Student: The target is a heavy-metal-associated domain-containing protein from Blautia sp.

Target sequence: NKTLVKVTVNVEGMMCGHCEAHVNKAIQAAFGAEDVVSSHENGTTVFSVPEKVDEAKVEEVIKEAGYEFKGITQE

Starting antibody Fv, numbered sequentially along each chain: VH: QVQLVQSGAEVKKPGASVKVSCKASGYTFLRYDVHWVRQAPGQGLEWMGETLTAPGVETYNEKFKGKATMTRDTSTSTAYMELSSLRSEDTAVYYCTIRNRHRFELVYWGQGTLVTVSS VL: DIVMTQTPLSLSVTPGQPASISCRSSQSLLASNGDTLLEWYLQKPGQSPKLLIYKLSNLASGVPDRFSGSGSGTDFTLKISRVEAEDVGVYYCFQGYDLPSTFGQGTKLEIK

Structure prediction before any mutation:
């Protein structure tokens, strides 16, 4: 499988670049994604993976990082 | 009630390694991240990096990448920082400290660990 | 990196007199929720640093109300309305807004 799945997570509680970096690191560690981009302005975290991720696991990772999970889309 | 108790002072020769421990008690370990701060003799405070205790990942100040390795053990509520390839300029007091990512209402510091590197 | 610049680096104060310490950041510390992510720490002689003020102006638990913090997005001030002997030490401003987190150089406060 060479086609990547784009995952978009809606996240509340990120307020600055430090928050973005924390979420990026948590997602990278949990799913092996290297192109994680979090935006406190948009309230989103976007990354790509080879296969769809467990959405409950994504919610857990966001909550453990200290932020609010508000939804997820995988395409 | 909240305590961060660090391991004792160390004297090391250049080239050696040292691992400093920071034992936490009195709070929920996974709800706070552990930061490490160094203070060279007569100098100010310098942020070295952090461990996000819940996911178990680290962010390093670029200055200390390759020098410091930060880990934690959730079963003992203990954070660790290992310094490798010690040189005399690594002589400093090393503090662990905790903070809530959002609230900052519980920021406690360990007592510090003096690491002396001399030939 | 966000550079935190403190002035003065040292000051001597007669007990009972006010003191003021300035800190300037090279970038705004104003978060999107309106909080300013600036902290002040005091390191008394021979001790670990202790949090005095968080989010610009909030006193940490147990800190006397003679301490106050104020400022804008890049210019910050710590004030002590009446300096006491127990206030001796080095004061640091700190930002956790962006990585790496950074401290100011420190301001040593002494009693005349």

Tutor: Every structure and effect here comes from a computed prediction of the interface, and none is measured.

Student: Is binding to the target enhanced by light G96Y?

Tutor: No, predicted binding is essentially unaltered. The glycine's backbone hydrogen bond to target H18 gives way to tyrosine packing against the same histidine, apparently an even trade. The parent sequence, our best so far, stays as it is.

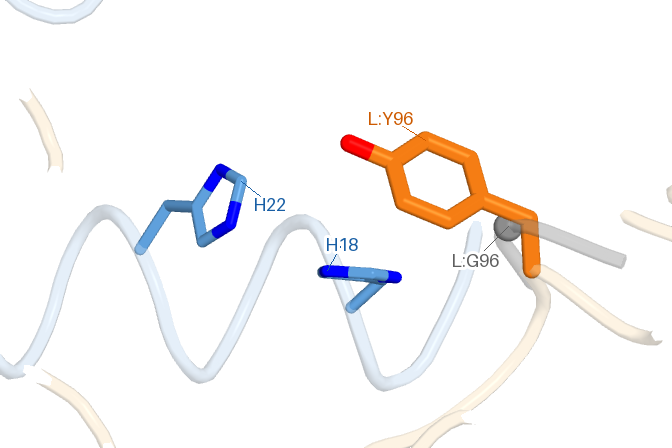
Light G96Y beside target H18 and H22, with the old side chain gray, the new one orange and target residues blue. Each close-up shows one of several predicted models, with close polar atoms joined by dashes; the text follows the consensus of the predictions, so the two can differ.

Student: Does heavy L52M weaken or strengthen the grip on the target?

Tutor: It strengthens the predicted grip and joins the parent sequence. Both side chains rest against target H22, but the mutant adds a hydrogen bond from the heavy E58 backbone to target K25. Flexible, unbranched methionine may fit the histidine ring in a way that lets its loop settle against the target helix.

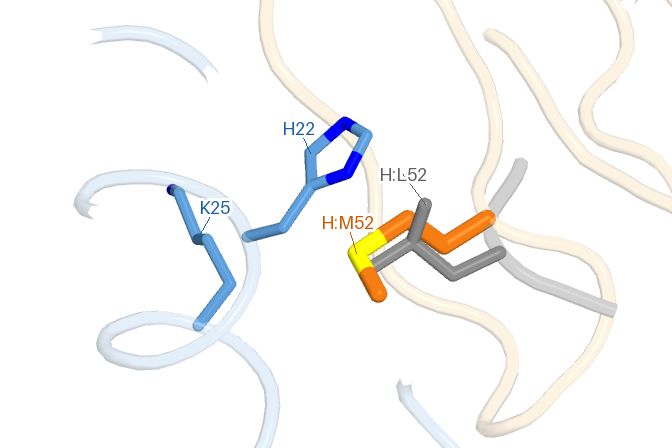
Heavy L52M with target H22 and K25.

Student: Is heavy D33V/P55S with light S101T a better binder, a worse one, or equivalent?

Tutor: A far worse binder, by prediction. The original residues make only glancing contacts: heavy D33 with target H22, heavy P55 with target A26 and E64, and light S101 with target H18. The mutant cannot be placed reliably on the target, and such faint contacts don't explain so large a loss.

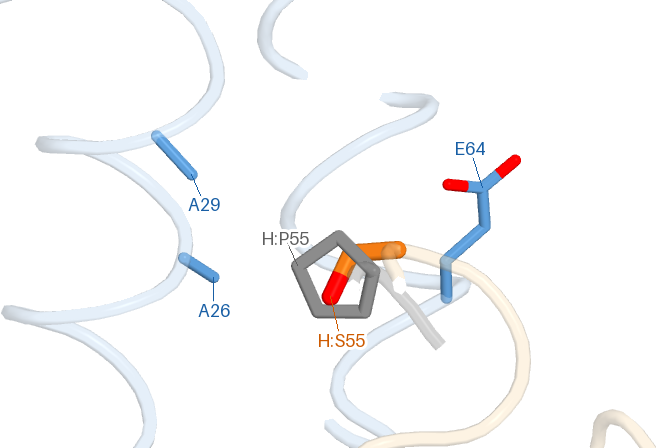
Heavy P55S with target A26, A29 and E64.

Student: Does heavy M52I hold the target more firmly than the parent sequence does?

Tutor: No, less firmly in the prediction, so methionine stays. Isoleucine still lies against target H22, so the difference may be shape. Both branched residues, leucine and isoleucine, fare worse here than methionine.

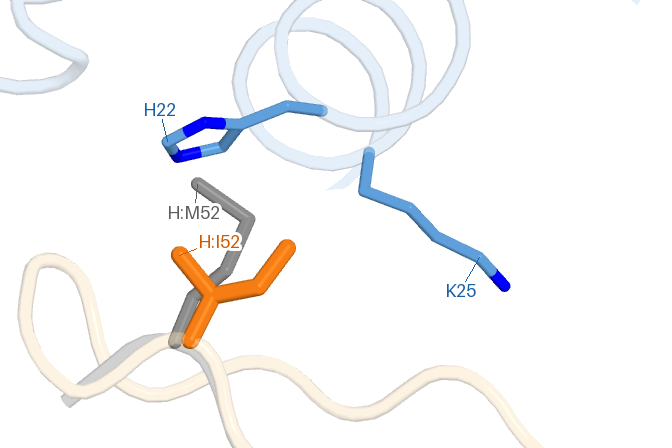
Heavy M52I with target H22 and K25.

Student: Does heavy T59S/H102S with light A31K/Y97F enhance binding?

Tutor: No, predicted binding is greatly diminished. In the parent sequence, heavy H102 meets target Y67, heavy T59 grazes target K25, and light A31 sits against target M15. Light Y97 covers target C16 and bonds backbone to backbone with target G17 and H18. A charged lysine may suit the greasy methionine poorly, but the mutant has no dependable pose, and no mutation can be singled out.

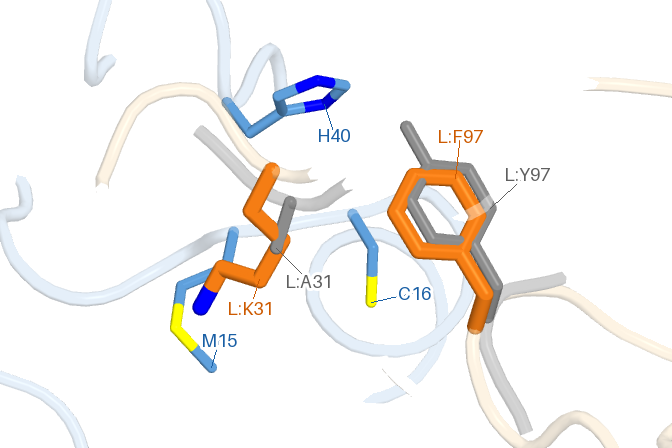
Light Y97F/A31K laid onto the parent's pose, with target M15, C16 and H40.

Student: What does heavy M52N/H102W with light L37W/Y97V do to the grip?

Tutor: It greatly weakens the predicted grip. The mutations replace the side chains lying against target H22 and Y67 on the heavy side and target C16 on the light side. The tryptophans may crowd the interface while asparagine and valine underfill it, though there is no trustworthy bound structure to check.

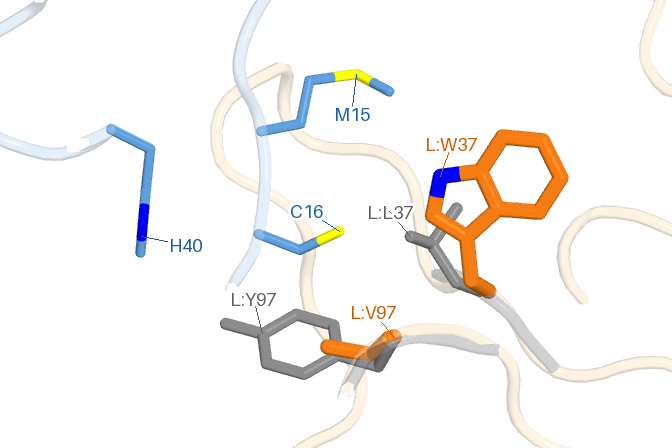
Light Y97V/L37W laid onto the parent's pose, with target M15, C16 and H40.

Student: Evaluate heavy M52N/A54G/V57Q with light N33L: better, worse, or equivalent?

Tutor: Worse, as modelled. In the parent sequence, heavy M52 and A54 lean on target H22 and E64 respectively, heavy V57 skims target K25 and A29, and light N33 meets target M15. The new contacts are uncertain, but stripping nonpolar surface from heavy CDR2 plausibly costs packing.

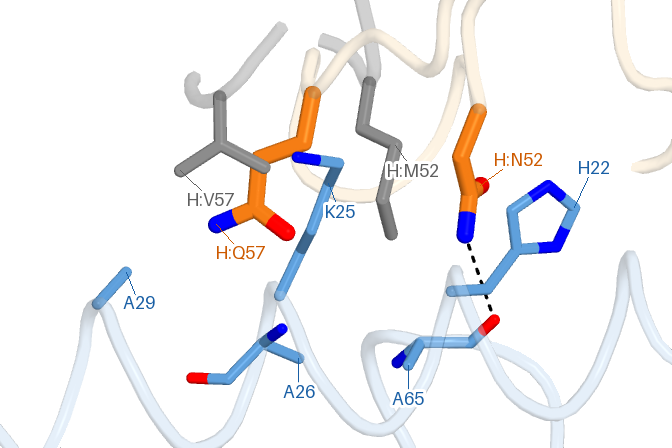
Heavy V57Q/M52N with target H22, K25, A26, A29 and A65.

Student: Is the target bound more firmly with heavy R101T and light N33S/L99I?

Tutor: No, the expected hold is less firm. Heavy T101 still touches target H22, and light S33 target M15, though both are smaller than before. Light I99 keeps the leucine's contact with target H18 but loses target A21. Thinner packing overall may be the cause.

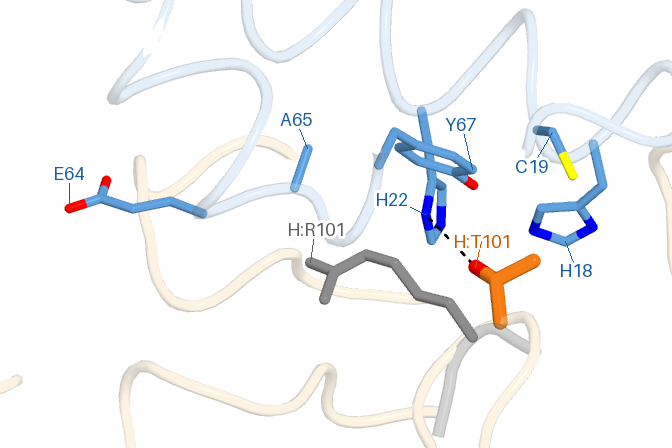
Heavy R101T with target H18, H22, A65 and Y67.

Student: Is binding enhanced by heavy M52L/H102R with light Y97I/D98G?

Tutor: No, it is predicted to diminish. Heavy position 52 returns to the less favored leucine. The other mutations alter residues that contact target Y67 and the stretch from target C16 to H18, including light D98, which hydrogen-bonds to the target G17 backbone. With the mutant's placement unresolved, their share of the loss is unknown.

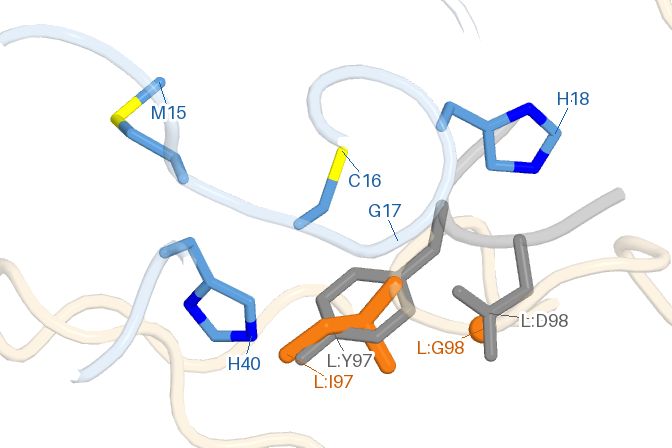
Light Y97I/D98G with target M15, C16, G17, H18 and H40.

Student: Does heavy P55L weaken or strengthen the grip?

Tutor: Neither, the computed grip is essentially unchanged. Proline only brushes target A26 and E64, whereas leucine settles against target E64 and A65. However, the heavy E58 backbone loses its bond to target K25, perhaps cancelling the gain. The parent sequence keeps proline.

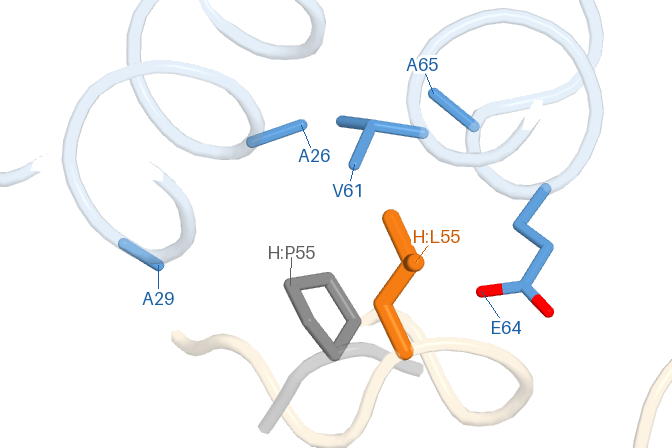
Heavy P55L with target A26, E64 and A65.

Student: How does heavy P55L rate when combined with light G96D/D98P/L99W?

Tutor: As a worse binder, by prediction. Heavy L55 contacts target A26, E64 and A65, and light D96 hydrogen-bonds to target H18. Light W99 leaves that histidine to lie along target A21, H22 and K25, while light P98 gives up the bond to target G17.

Elsewhere, heavy T59 gains contact with target K25, but heavy E50 loses its bond to target H18. Light A31 and S32 let go of target M15, with the serine bonding to target H40 instead. The new contacts seem not to repay the ones they displace.

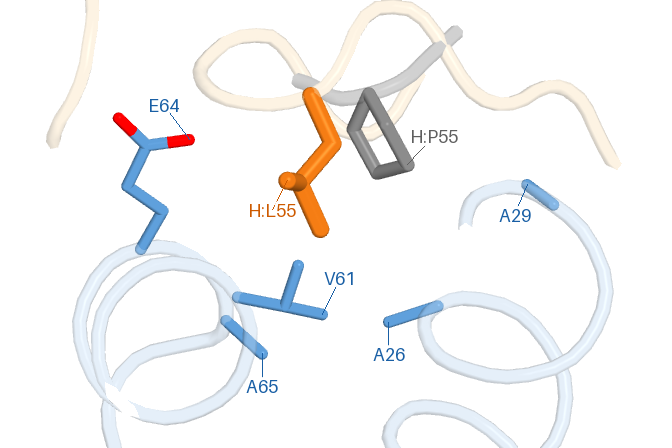
Heavy P55L in the combined mutant, with target A26, E64 and A65.

Student: Does heavy D33T/R101I with light A31I leave the target more firmly bound?

Tutor: No, about as firmly in the model, so the parent sequence stands. Heavy position 33 still hardly reaches target H22, and heavy position 101 shifts from that histidine to target G66 and Y67. Light position 31 stays on target M15, but light S32 and N33 lose their hold there, and heavy E58 loses its bond to target K25. The isoleucines' nonpolar packing may offset those losses.

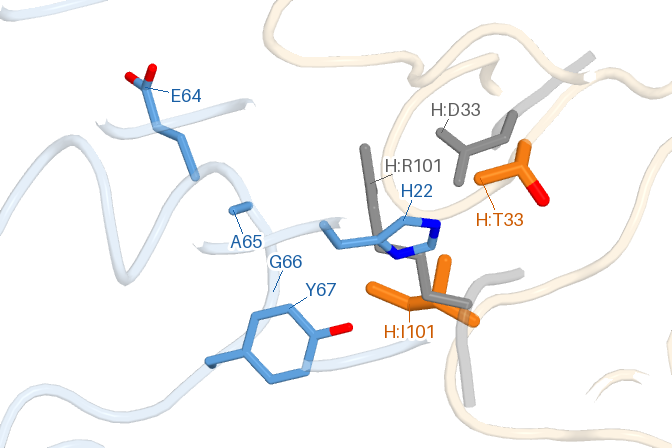
Heavy R101I/D33T with target H22, G66 and Y67.

Student: Does heavy H35Y/V57I with light G96N/D98Y enhance binding?

Tutor: No, modelled binding is diminished. In the parent sequence, heavy H35 grazes target H18, light G96 and D98 bond to target H18 and G17 respectively, and heavy V57 just reaches target K25 and A29. Larger residues may crowd the target histidine, but the mutant's pose is too uncertain to tell.

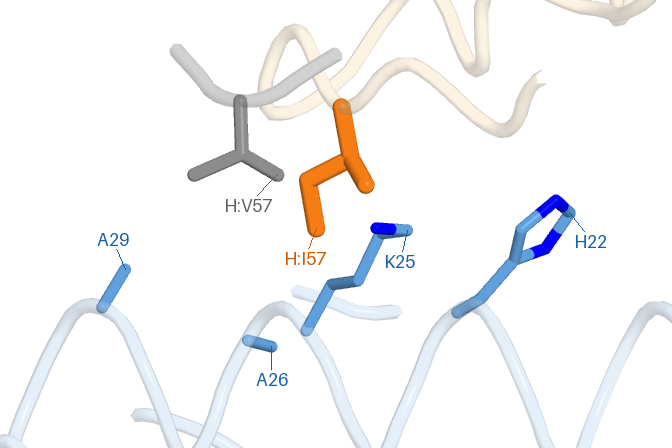
Heavy V57I with target H22, K25, A26 and A29.

Student: Is the grip weaker or stronger with heavy P55L/V57L/L106F?

Tutor: Stronger, by prediction, and this mutant becomes the parent sequence. Marginal contacts turn into packing, with heavy L55 against target E64 and A65 and heavy L57 against target K25 and A29. Leucine suits alanine methyl groups and the hydrocarbon stems of charged residues.

Heavy position 106 has no consistent target contact before or after, though nearby heavy F104 now meets target C16. Since heavy P55L alone is neutral, the gain appears to need at least one of the other mutations.

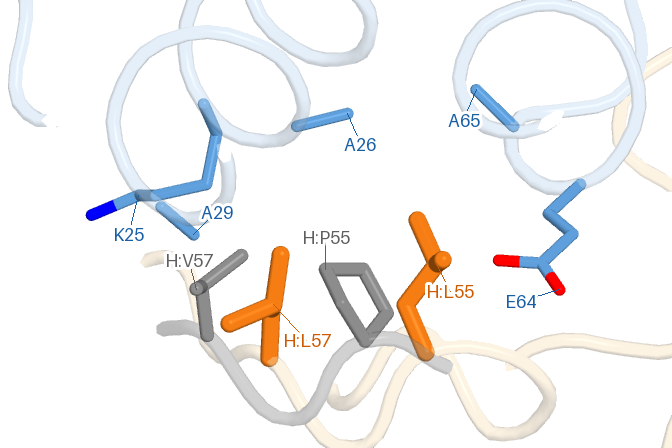
Heavy P55L/V57L with target K25, A26, A29, E64 and A65.

Student: Evaluate light N33D/Y97F/D98N: better, worse, or equivalent?

Tutor: Equivalent in the prediction, so it is not carried forward. Light D33 stays against target M15, and light F97 preserves both the packing on target C16 and the backbone bonds to target G17 and H18. The tyrosine hydroxyl therefore looks dispensable here. Light N98 gains a bond to the target G17 backbone and light S32 packs against target M15, while heavy F104 leaves target C16.

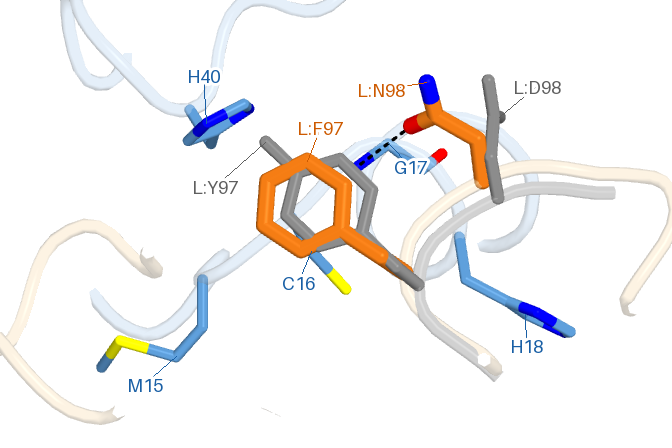
Light Y97F/D98N with target M15, C16, G17, H18 and H40.

Student: Does heavy E58S/N100D with light D98N/S101L hold the target more firmly?

Tutor: Yes, more firmly as modelled, and all these mutations enter the parent sequence. Light L101 presses against target H18, which serine scarcely reaches, and heavy E50 now packs there too. Light N98 bonds to the target G17 backbone, heavy S58 keeps the backbone bond to target K25, and heavy position 100 stays out of steady contact.

Heavy H102 and F104 lose their contacts with target Y67 and C16, and light G96 its bond to target H18. Enclosing that histidine more snugly may outweigh this, but no mutant isolates the effect.

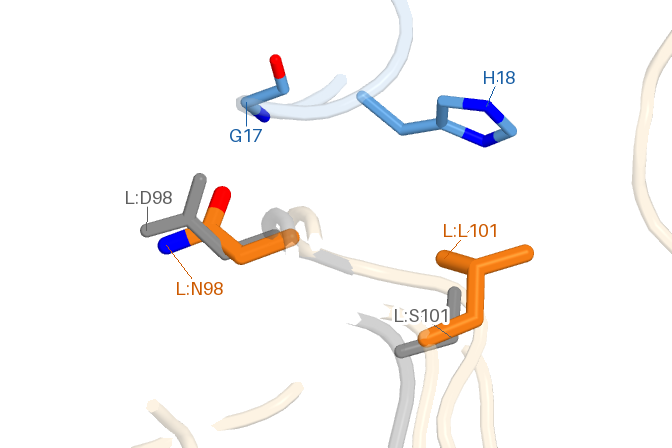
Light D98N/S101L with target G17 and H18.

Student: Is binding enhanced by light L56A?

Tutor: No, expected binding is essentially unaltered, and the parent sequence keeps leucine. Neither residue makes a lasting target contact from this spot in light CDR2.

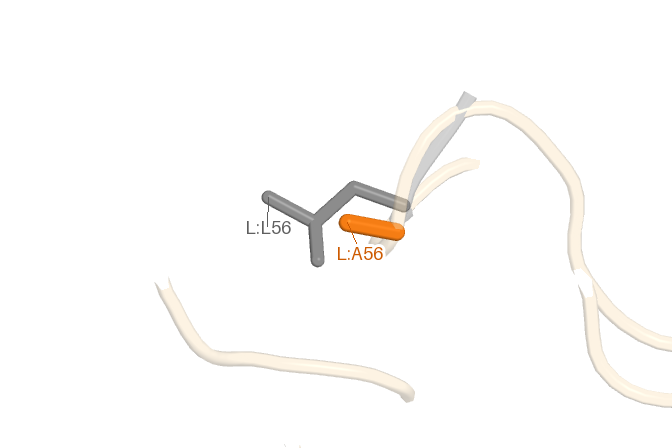
Light L56A, with no target residue close enough to draw.

Student: Does heavy R103E/E105K with light T36S/L59R weaken or strengthen the grip?

Tutor: It strengthens the predicted grip, and the mutant becomes the parent sequence. None of these positions steadily touches the target before or after, yet heavy R101 gains packing against target A65, and heavy H102 against target Y67. The charge swap may reposition heavy CDR3, although the light mutations could also contribute.

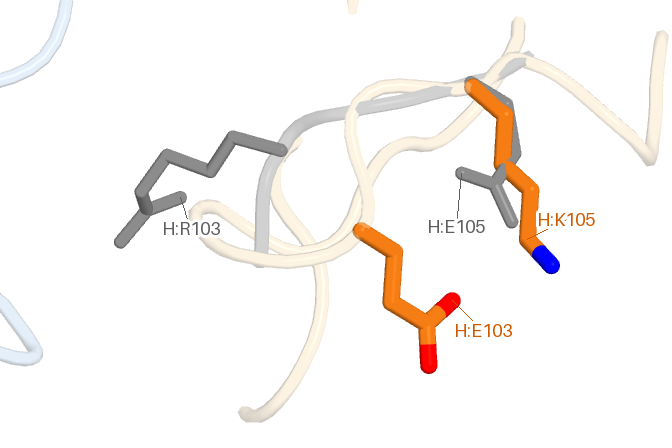
Heavy R103E/E105K, with the earlier binder laid onto the mutant's pose and no target residue close enough to draw.

Student: Which design is best overall?

Tutor: That last mutant, which has a confidently modelled interface and is predicted to bind far better than the start. It carries heavy L52M/P55L/V57L/E58S/N100D/R103E/E105K/L106F and light T36S/L59R/D98N/S101L.

Final sequence: VH: QVQLVQSGAEVKKPGASVKVSCKASGYTFLRYDVHWVRQAPGQGLEWMGETMTALGLSTYNEKFKGKATMTRDTSTSTAYMELSSLRSEDTAVYYCTIRDRHEFKFVYWGQGTLVTVSS VL: DIVMTQTPLSLSVTPGQPASISCRSSQSLLASNGDSLLEWYLQKPGQSPKLLIYKLSNRASGVPDRFSGSGSGTDFTLKISRVEAEDVGVYYCFQGYNLPLTFGQGTKLEIK

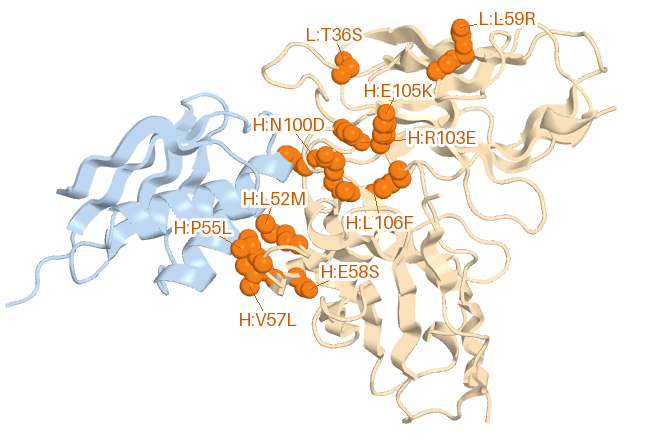
The whole final complex, with the target pale blue, the binder pale orange and side chains that differ from the start as orange spheres.

Student: What does this target want from a binder?

Tutor: The predictions favor surrounding target H18 and H22 with a hydrogen-bonding glutamate at heavy 50, a flexible methionine at heavy 52, and leucines at light 99 and 101. Leucines at heavy 55 and 57 together extend the packing across the target helices. Heavy R101 and H102 supply packing and hydrogen bonds along target A65 to Y67.

At the target loop from M15 to G17, they favor an aromatic residue at light 97, backbone bonds from light 32 and 97, and packing from light A31, N33 and L37 and heavy F104.

They disfavor branched residues at heavy 52. More tentatively, because the evidence comes from combined mutations, they disfavor stripping nonpolar surface from heavy CDR2 or adding bulk that displaces the bonds to target H18 and M15.